The target is a globin domain-containing protein from Lentisphaera araneosa.

Target sequence: MNEIDFNKLFNDSYEYIQNHSDEFYDCFYQHFIESSPKIGEKFTGVNLENQKLMLQQAISHTIGFFVTKTASPYILNIAKQHQNLGVSDEMYELFMTSLIFTLEKQYPHYTAECGLAWRIFMSPALELMKHINDV

Starting minibinder: MSLLDVLKELMKKADSSEAKKLIEKVFDLMDDFFDSAKKYTKSYVEGLIESLKEDLEEVLEEKEEEEE

The predicted pose of the binder on its target:
């Protein structure tokens, strides 16, 4: 096996998502909303087109947190909003599961290492959100 | 469980040079982040370490199945 380049694995798949964003986020939200009745309830009456745009921005800030090692005010505000909505640790797990499922389904070059790259790059922000809700 | 404890446990369980390289590469990637993460709560750091361990264990199990 050649040396694993997690930055390349992440960047290539992220570029794929950016070039196929409507299809990707449609599939993601369908899977995520259907993954739990509690999640589906939180999206009742929500404009999904606005949610796609907000998620794209949230992913960018999450990657920024990994790179800068510092949570942005944006990430902290999202964590507080999720706390007010009663978002649980399970819901953060289902979010990642739905994201990886969508990548595996749609990204032609998906590998287990690609999925791992996303889990690594997203995990600092998601773990911080879980602990803000508990503090 | 500390990050070093998790690394030792994963390396002990790895049964191929490819698995060991994967573990090393992930820990190298996260090393700078964990150095900076000391400014966060103990529970946050422990949660992140556990998440990393679980993700690696899952991928390593998938790769062992693919070698069959």
């Amino acid at each position: 096996m050649n040396e694993i380049d997690f930055n390349k694995l992440f960047n290539d798949s992220y570029e794929y998502i950016q070039n196929h964003s409507d299809e990707f986020y449609d599939c993601f939200y369908q899977h995520f909303i259907e993954s739990s009745p509690k999640i589906g309830e939180k999206f009742t009456g929500v404009n999904l087109e606005n949610q796609k745009l907000m998620l794209q921005q949230a992913i960018s800030h999450t990657i920024g947190f990994f790179v800068t090692k510092t949570a942005s005010p944006y990430i902290l505000n999202i964590a507080k909003q999720h706390q007010n909505l009663g978002v649980s640790d399970e819901m953060y797990e289902l979010f990642m599961t739905s994201l990886i499922f969508t990548l595996e389904k749609q990204y032609p070059h998906y590998t287990a290492e690609c999925g791992l790259a996303w889990r690594i790059f997203m995990s600092p922000a998601l773990e911080l959100m879980k602990h803000i809700n508990d503090v | 469980m500390s990050l070093l404890d998790v690394l030792k446990e994963l390396m002990k369980k790895a049964d191929s040079s490819e698995a060991k390289k994967l573990i090393e590469k992930v820990f190298d990637l996260m090393d700078d982040f964990f150095d900076s993460a000391k400014k966060y709560t103990k529970s946050y750091v422990e949660g992140l370490i556990e998440s990393l361990k679980e993700d690696l264990e899952e991928v390593l199990e998938e790769k062992e199945e693919e070698e069959e």

All structures here are computed, and whether an edit strengthens, weakens or maintains binding is likewise predicted rather than measured.

The first candidate makes two edits to the binder, Phe33Tyr and Tyr44Met, and is predicted to bind far more weakly than the start, with no reliable placement on the target. In helix 2, Phe33 lies against target Phe65, Lys69 and Pro124. In helix 3, Tyr44 hydrogen-bonds to the backbone of target Pro124 and contacts Glu127, Leu128 and His131. Methionine lacks both that ring and its hydroxyl, while tyrosine at 33 adds polarity beside greasy residues. Either could be costly.

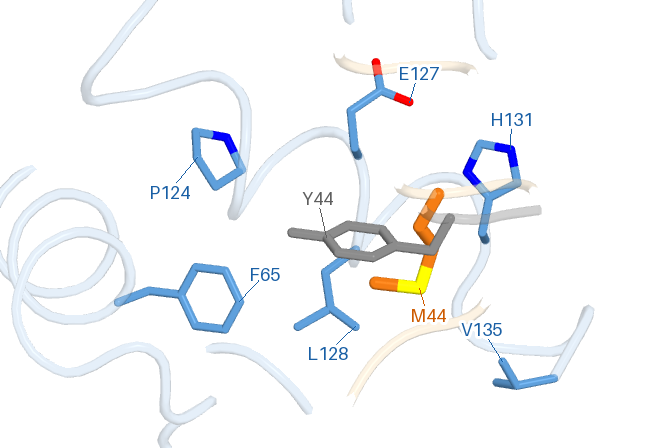
Tyr44Met near target Pro124, Glu127, Leu128 and His131, with the old side chain gray, the new one orange and target residues blue. Only one of the repeated predictions is pictured each time, with dashes for its possible hydrogen bonds; the text counts only contacts that most of the models share.

Asp32Glu, Gly47Met and Asp55Asn together are computed to be strongly unfavorable, leaving the binding mode uncertain. Binder Asp32 only grazes target Lys69, and Gly47 grazes target Glu127 and His131, where methionine may not fit. Binder Asp55 rests against target Arg119, so asparagine removes a complementary charge.

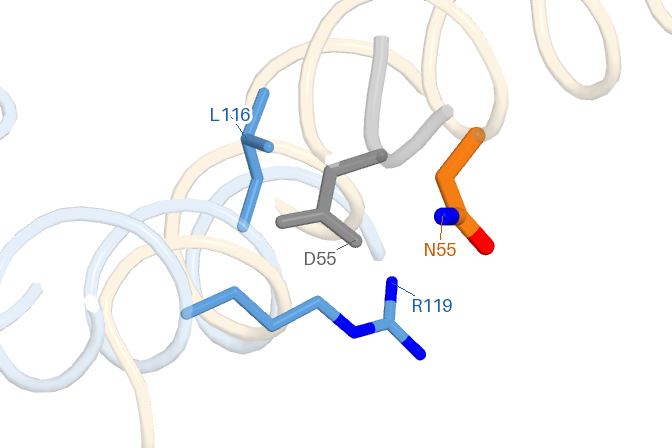
Asp55Asn, overlaid on the starting pose, with target Leu116 and Arg119.

Combining Leu22Phe, Ser51Gly and Lys63Leu is predicted to diminish binding sharply, and no dependable complex emerges. Phenylalanine adds bulk where binder Leu22 meets target Ile4 and Phe6. Glycine may loosen helix 3 near target Glu127, and leucine cannot reproduce the salt bridge from binder Lys63 to target Glu113.

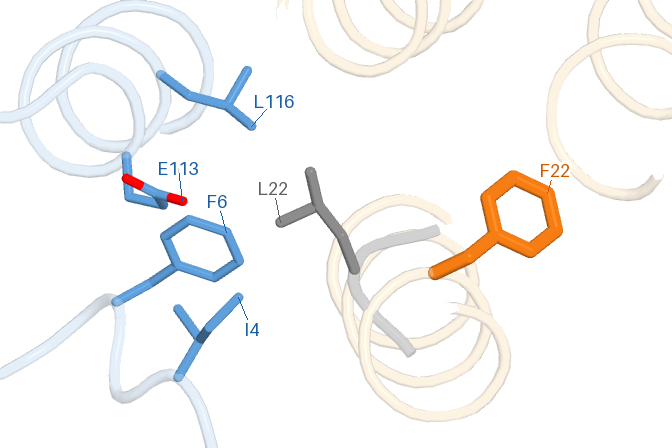
Leu22Phe, overlaid on the starting pose, with target Ile4, Phe6, Glu113 and Leu116.

With Ser43Glu and Val59Ala, the candidate comes out far behind in the prediction and lacks a credible pose. Binder Ser43 hydrogen-bonds to target His131 through its backbone, so the contacts alone do not explain any harm from glutamate. Alanine at binder position 59 offers less hydrophobic surface to target Leu116.

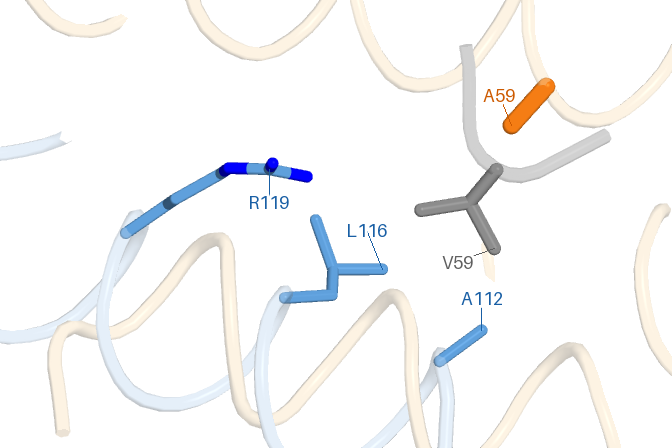
Val59Ala, overlaid on the starting pose, with target Ala112, Leu116 and Arg119.

Leu22Pro, Tyr40Asn and Asp55His are predicted to weaken binding greatly, again without a trustworthy placement. Proline probably disturbs helix 2. Asparagine is likely too short to replace binder Tyr40, which lies against target Phe65 and hydrogen-bonds to the backbone of target Lys69. Histidine removes the negative charge facing target Arg119.

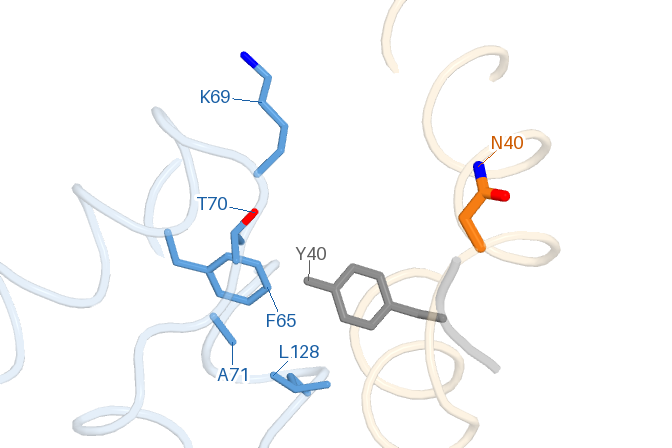
Tyr40Asn, overlaid on the starting pose, with target Phe65, Lys69, Thr70 and Ala71.

Pairing Tyr40Phe with Val59Ala is computed to be very unfavorable, and the pose is unresolved. Binder position 40 keeps its ring but loses the hydroxyl that reaches the target backbone. Val59Ala now appears in two poor candidates, though never alone.

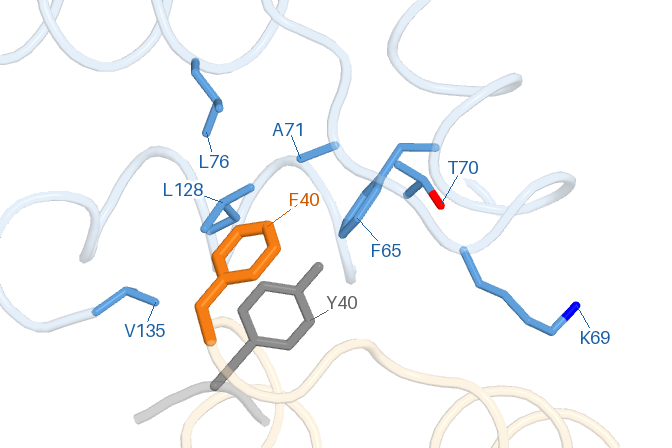
Tyr40Phe with target Phe65, Lys69, Thr70, Ala71 and Val135.

The candidate with Ser36Ala and Lys39Met is predicted to bind much more weakly, with no convincing docking. Both sites in helix 2 face a target loop: binder Ser36 touches target Lys69, and binder Lys39 hydrogen-bonds to target Thr70. Nonpolar replacements may suit this polar edge poorly.

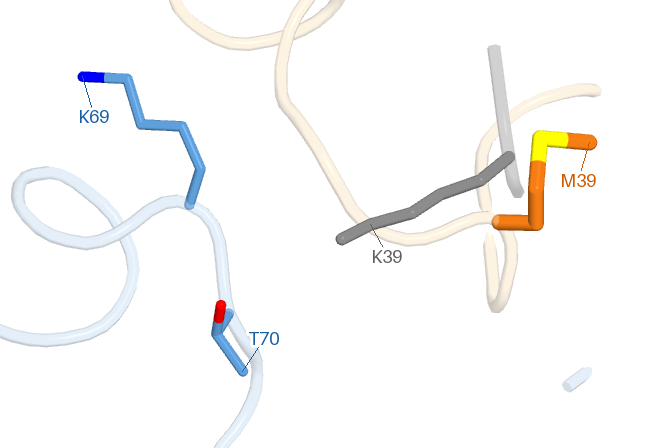
Lys39Met with target Lys69 and Thr70.

Leu48Gln plus Glu62Ile comes out far behind in the prediction, its position on the target in doubt. Binder Leu48 nestles against target Ser123 and Glu127, a fit that flexible, polar glutamine may not preserve. Binder Glu62 only skims target Ala112, so its contacts explain little.

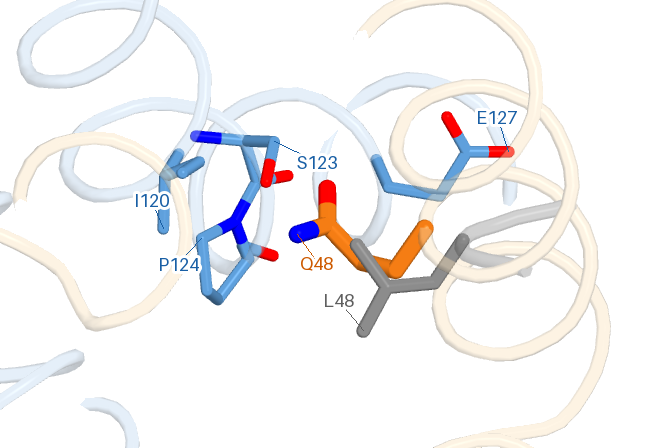
Leu48Gln, overlaid on the starting pose, with target Ile120, Ser123, Pro124 and Glu127.

Leu48Tyr, Glu58Asp and Val59Leu are predicted to diminish binding, though less severely. Binder Tyr48 keeps leucine's neighbors and adds a hydrogen bond to target Ser123, but Asp58 and Leu59 hold no lasting contact with the target. The binder shifts, bringing its N-terminus against target Leu116, Arg119 and Ile120, while binder Met30, Ser36 and Lys39 lose target Phe66, Lys69 and Thr70, respectively. The gains apparently do not repay these losses along helix 2.

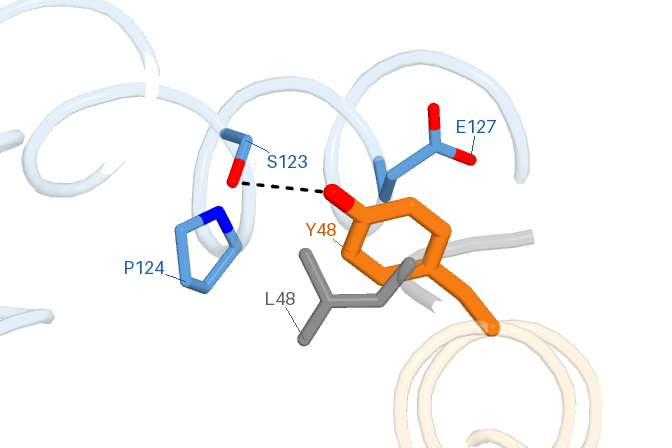
Leu48Tyr with target Ser123, Pro124 and Glu127.

Together, Leu29Phe and Leu48Pro are computed to be highly unfavorable and yield no reliable complex. Binder Leu29 sits in a hydrophobic patch formed by target Phe6, Phe66, Ile120 and Phe121. Phenylalanine matches that chemistry but may be too large, and proline probably distorts helix 3.

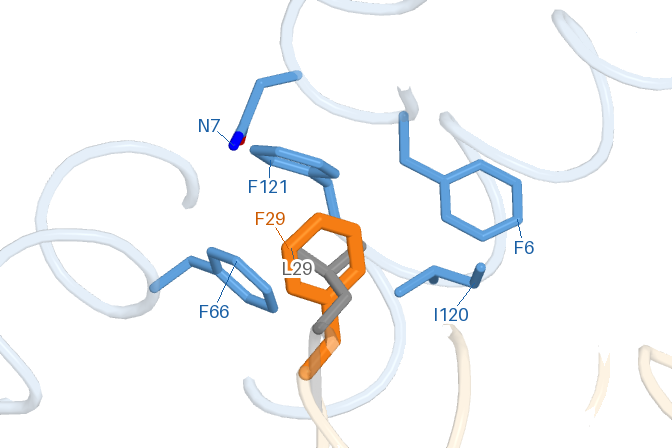
Leu29Phe with target Phe6, Phe66, Ile120 and Phe121.

Lys25Tyr with Val26Leu is predicted to bind far more weakly, and the pose is again uncertain. Tyrosine gives up the salt bridge to target Glu3 made by binder Lys25, which also leans on target Ile4 and Phe6. Leucine may crowd the space that binder Val26 fills beside target Phe6 and Ile120.

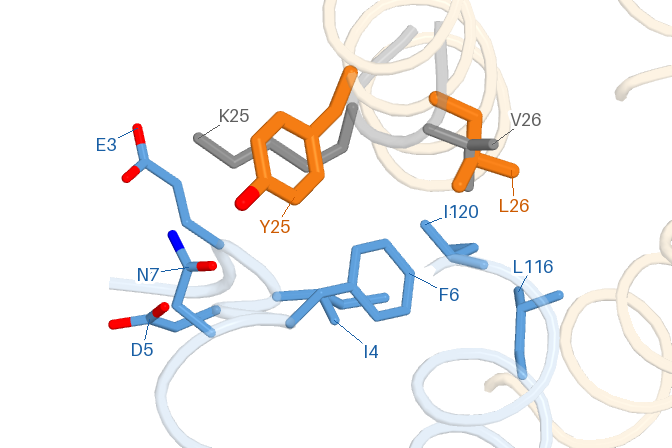
Lys25Tyr and Val26Leu with target Glu3, Ile4, Phe6 and Ile120.

Ser43Ala and Gly47Phe put the candidate far behind in the prediction, without a dependable binding mode. Alanine could keep the backbone hydrogen bond from binder position 43 to target His131. That leaves phenylalanine as the likelier problem since, like methionine earlier, it brings bulk close to target Glu127 and His131.

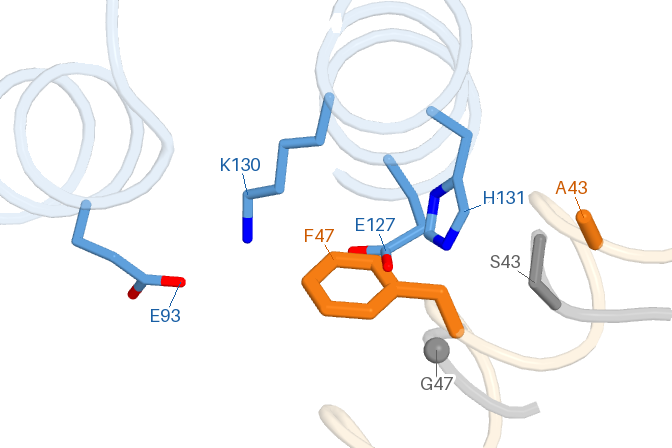
Ser43Ala and Gly47Phe, overlaid on the starting pose, with target Glu93, Glu127, Lys130 and His131.

Val26Ala and Gly47Ala are predicted to boost binding, and this candidate replaces the start as the current lead. Binder Ala26 keeps target Phe6 but lets go of Ile120, while binder Ala47 still only brushes target Glu127 and His131. Elsewhere, binder Thr41 touches target Asp134, binder Ser43 hydrogen-bonds to it, and binder Leu48 reaches target Pro124. Less bulk at 26 may let the binder settle, and alanine should steady helix 3, but the two effects cannot be separated.

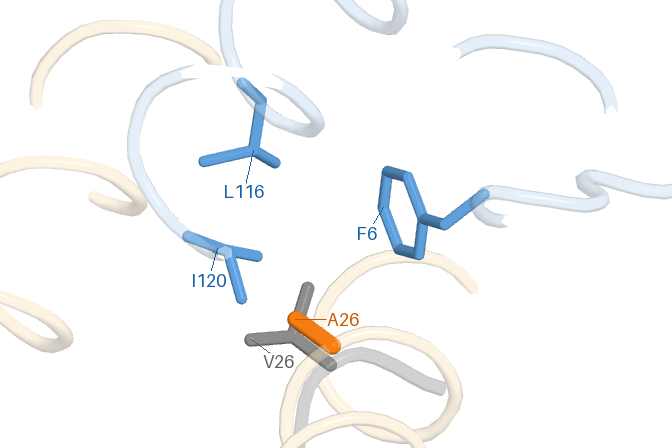
Val26Ala with target Phe6, Leu116 and Ile120.

Adding Leu29Val and Ser51Arg to the current lead is computed to be favorable, and both edits are carried forward. Binder Val29 stays against target Phe6, Ile120 and Phe121 but loses Phe66. Where serine made only glancing contact, binder Arg51 forms a salt bridge with target Glu93 and lies along target Glu127. It also approaches the positive charges of target Arg119 and Lys130, so the attraction plausibly outweighs some repulsion, although valine may contribute too.

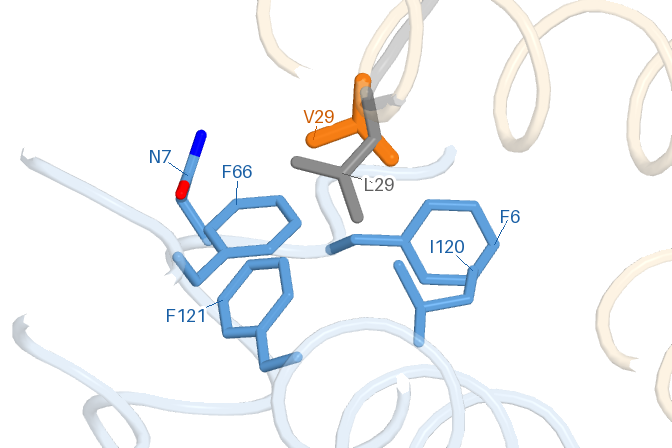
Leu29Val with target Phe6, Phe66, Ile120 and Phe121.

With Leu3Phe, Thr41Ser and Leu56Val, the candidate is predicted to bind more tightly and becomes the current lead. Binder position 3, in helix 1, has no stable target contact before or after. Ser41, in a binder loop, now skims target Asp134 and Val135, and binder Val56 sits more firmly against target Leu116 than leucine did. Binder Phe33 gains target Phe66, and binder Tyr40 gains target Val135 while losing its hydrogen bond to target Lys69. Binder Leu22 and Val29 lose target Phe6 and Phe121, respectively. Better overall seating is a possible explanation, with no single edit clearly responsible.

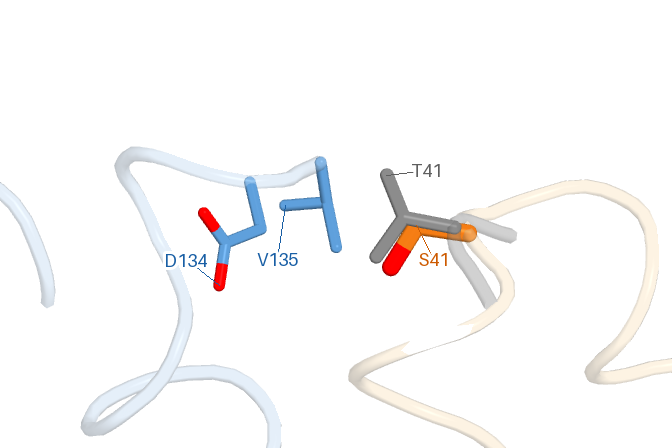
Thr41Ser with target Asp134 and Val135.

Glu18Arg and Ser36Glu come out behind the current lead in the prediction. Binder Arg18 makes a new salt bridge with target Glu113, binder Glu36 touches target Lys69 as serine did, and binder Tyr40 regains its hydrogen bond to the Lys69 backbone. These contacts do not explain the decline, and neither edit is kept.

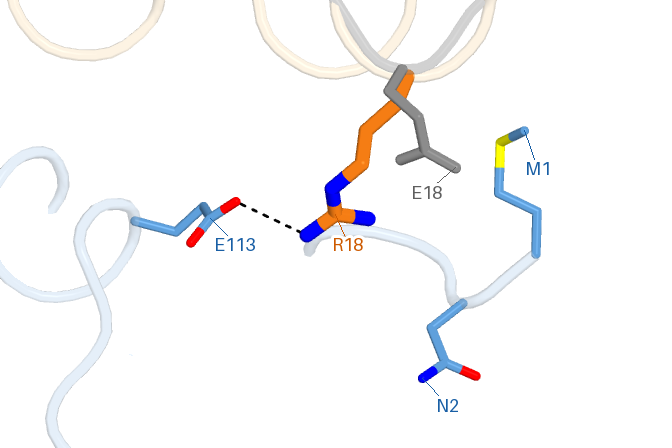
Glu18Arg with target Met1, Asn2 and Glu113.

Tyr40Phe with Ala47Pro is predicted to diminish binding greatly relative to the current lead. Binder Phe40 retains target Phe65 but loses target Val135 and the hydrogen bond that tyrosine makes to the backbone of target Ala71. Binder Pro47 has only slight contact with target His131, where alanine sat snugly, and may strain helix 3. A contact gained between binder Leu48 and target Pro124 apparently does not compensate.

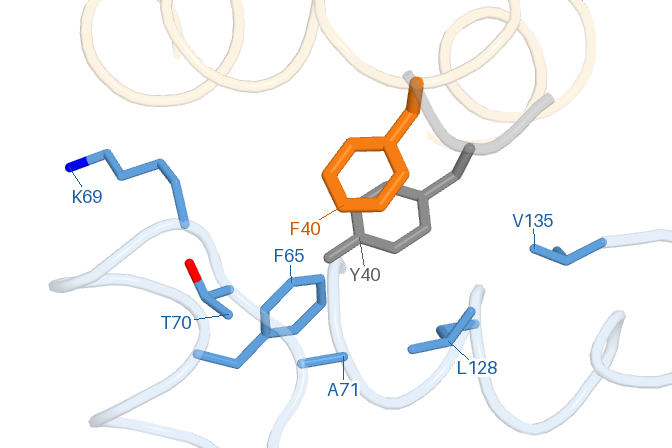
Tyr40Phe with target Phe65, Lys69, Ala71 and Val135.

The best design carries Leu3Phe, Val26Ala, Leu29Val, Thr41Ser, Gly47Ala, Ser51Arg and Leu56Val. It is predicted to bind far more tightly than the start, with a confidently modelled interface.

Final sequence: MSFLDVLKELMKKADSSEAKKLIEKAFDVMDDFFDSAKKYSKSYVEALIERLKEDVEEVLEEKEEEEE

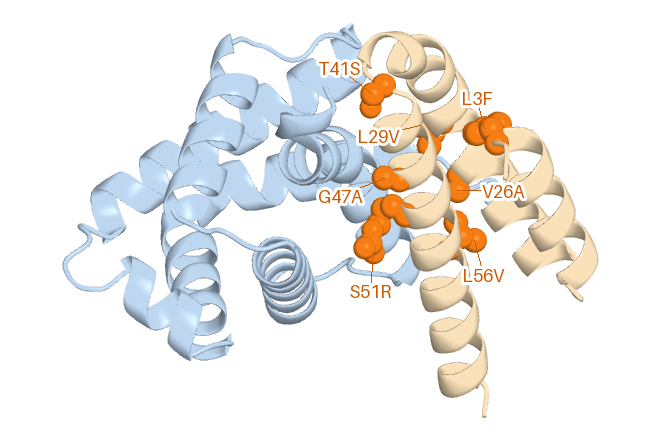
The final complex, with the target pale blue, the binder pale orange and side chains that differ from the start shown as orange spheres.

The predictions favor a binder that presents compact hydrophobic side chains along helices 2 and 3. Binder Ala26, Val29, Met30 and Phe33 cover the patch around target Phe6, Phe65, Phe66 and Ile120, while binder Leu22, Val56 and Val59 gather around target Leu116. Binder Ala47 fits beside target His131, and binder Leu48 beside target Ser123 and Glu127. Tyrosine is favored at binder positions 40 and 44, where it supplies both a ring and a hydrogen bond to the target backbone.

Around that core, the predictions favor matched polar partners: binder Lys25 with target Glu3, Lys39 with target Thr70, Ser43 with target Asp134, Arg51 with target Glu93 and Glu127, Asp55 with target Arg119, and Lys63 with target Glu113. They argue against added bulk at binder positions 26, 29 and 47, proline in the contacting helices, and removal of the Tyr40 hydroxyl, and they show that an extra salt bridge need not help. Because every candidate combines edits, each single-position preference remains an inference.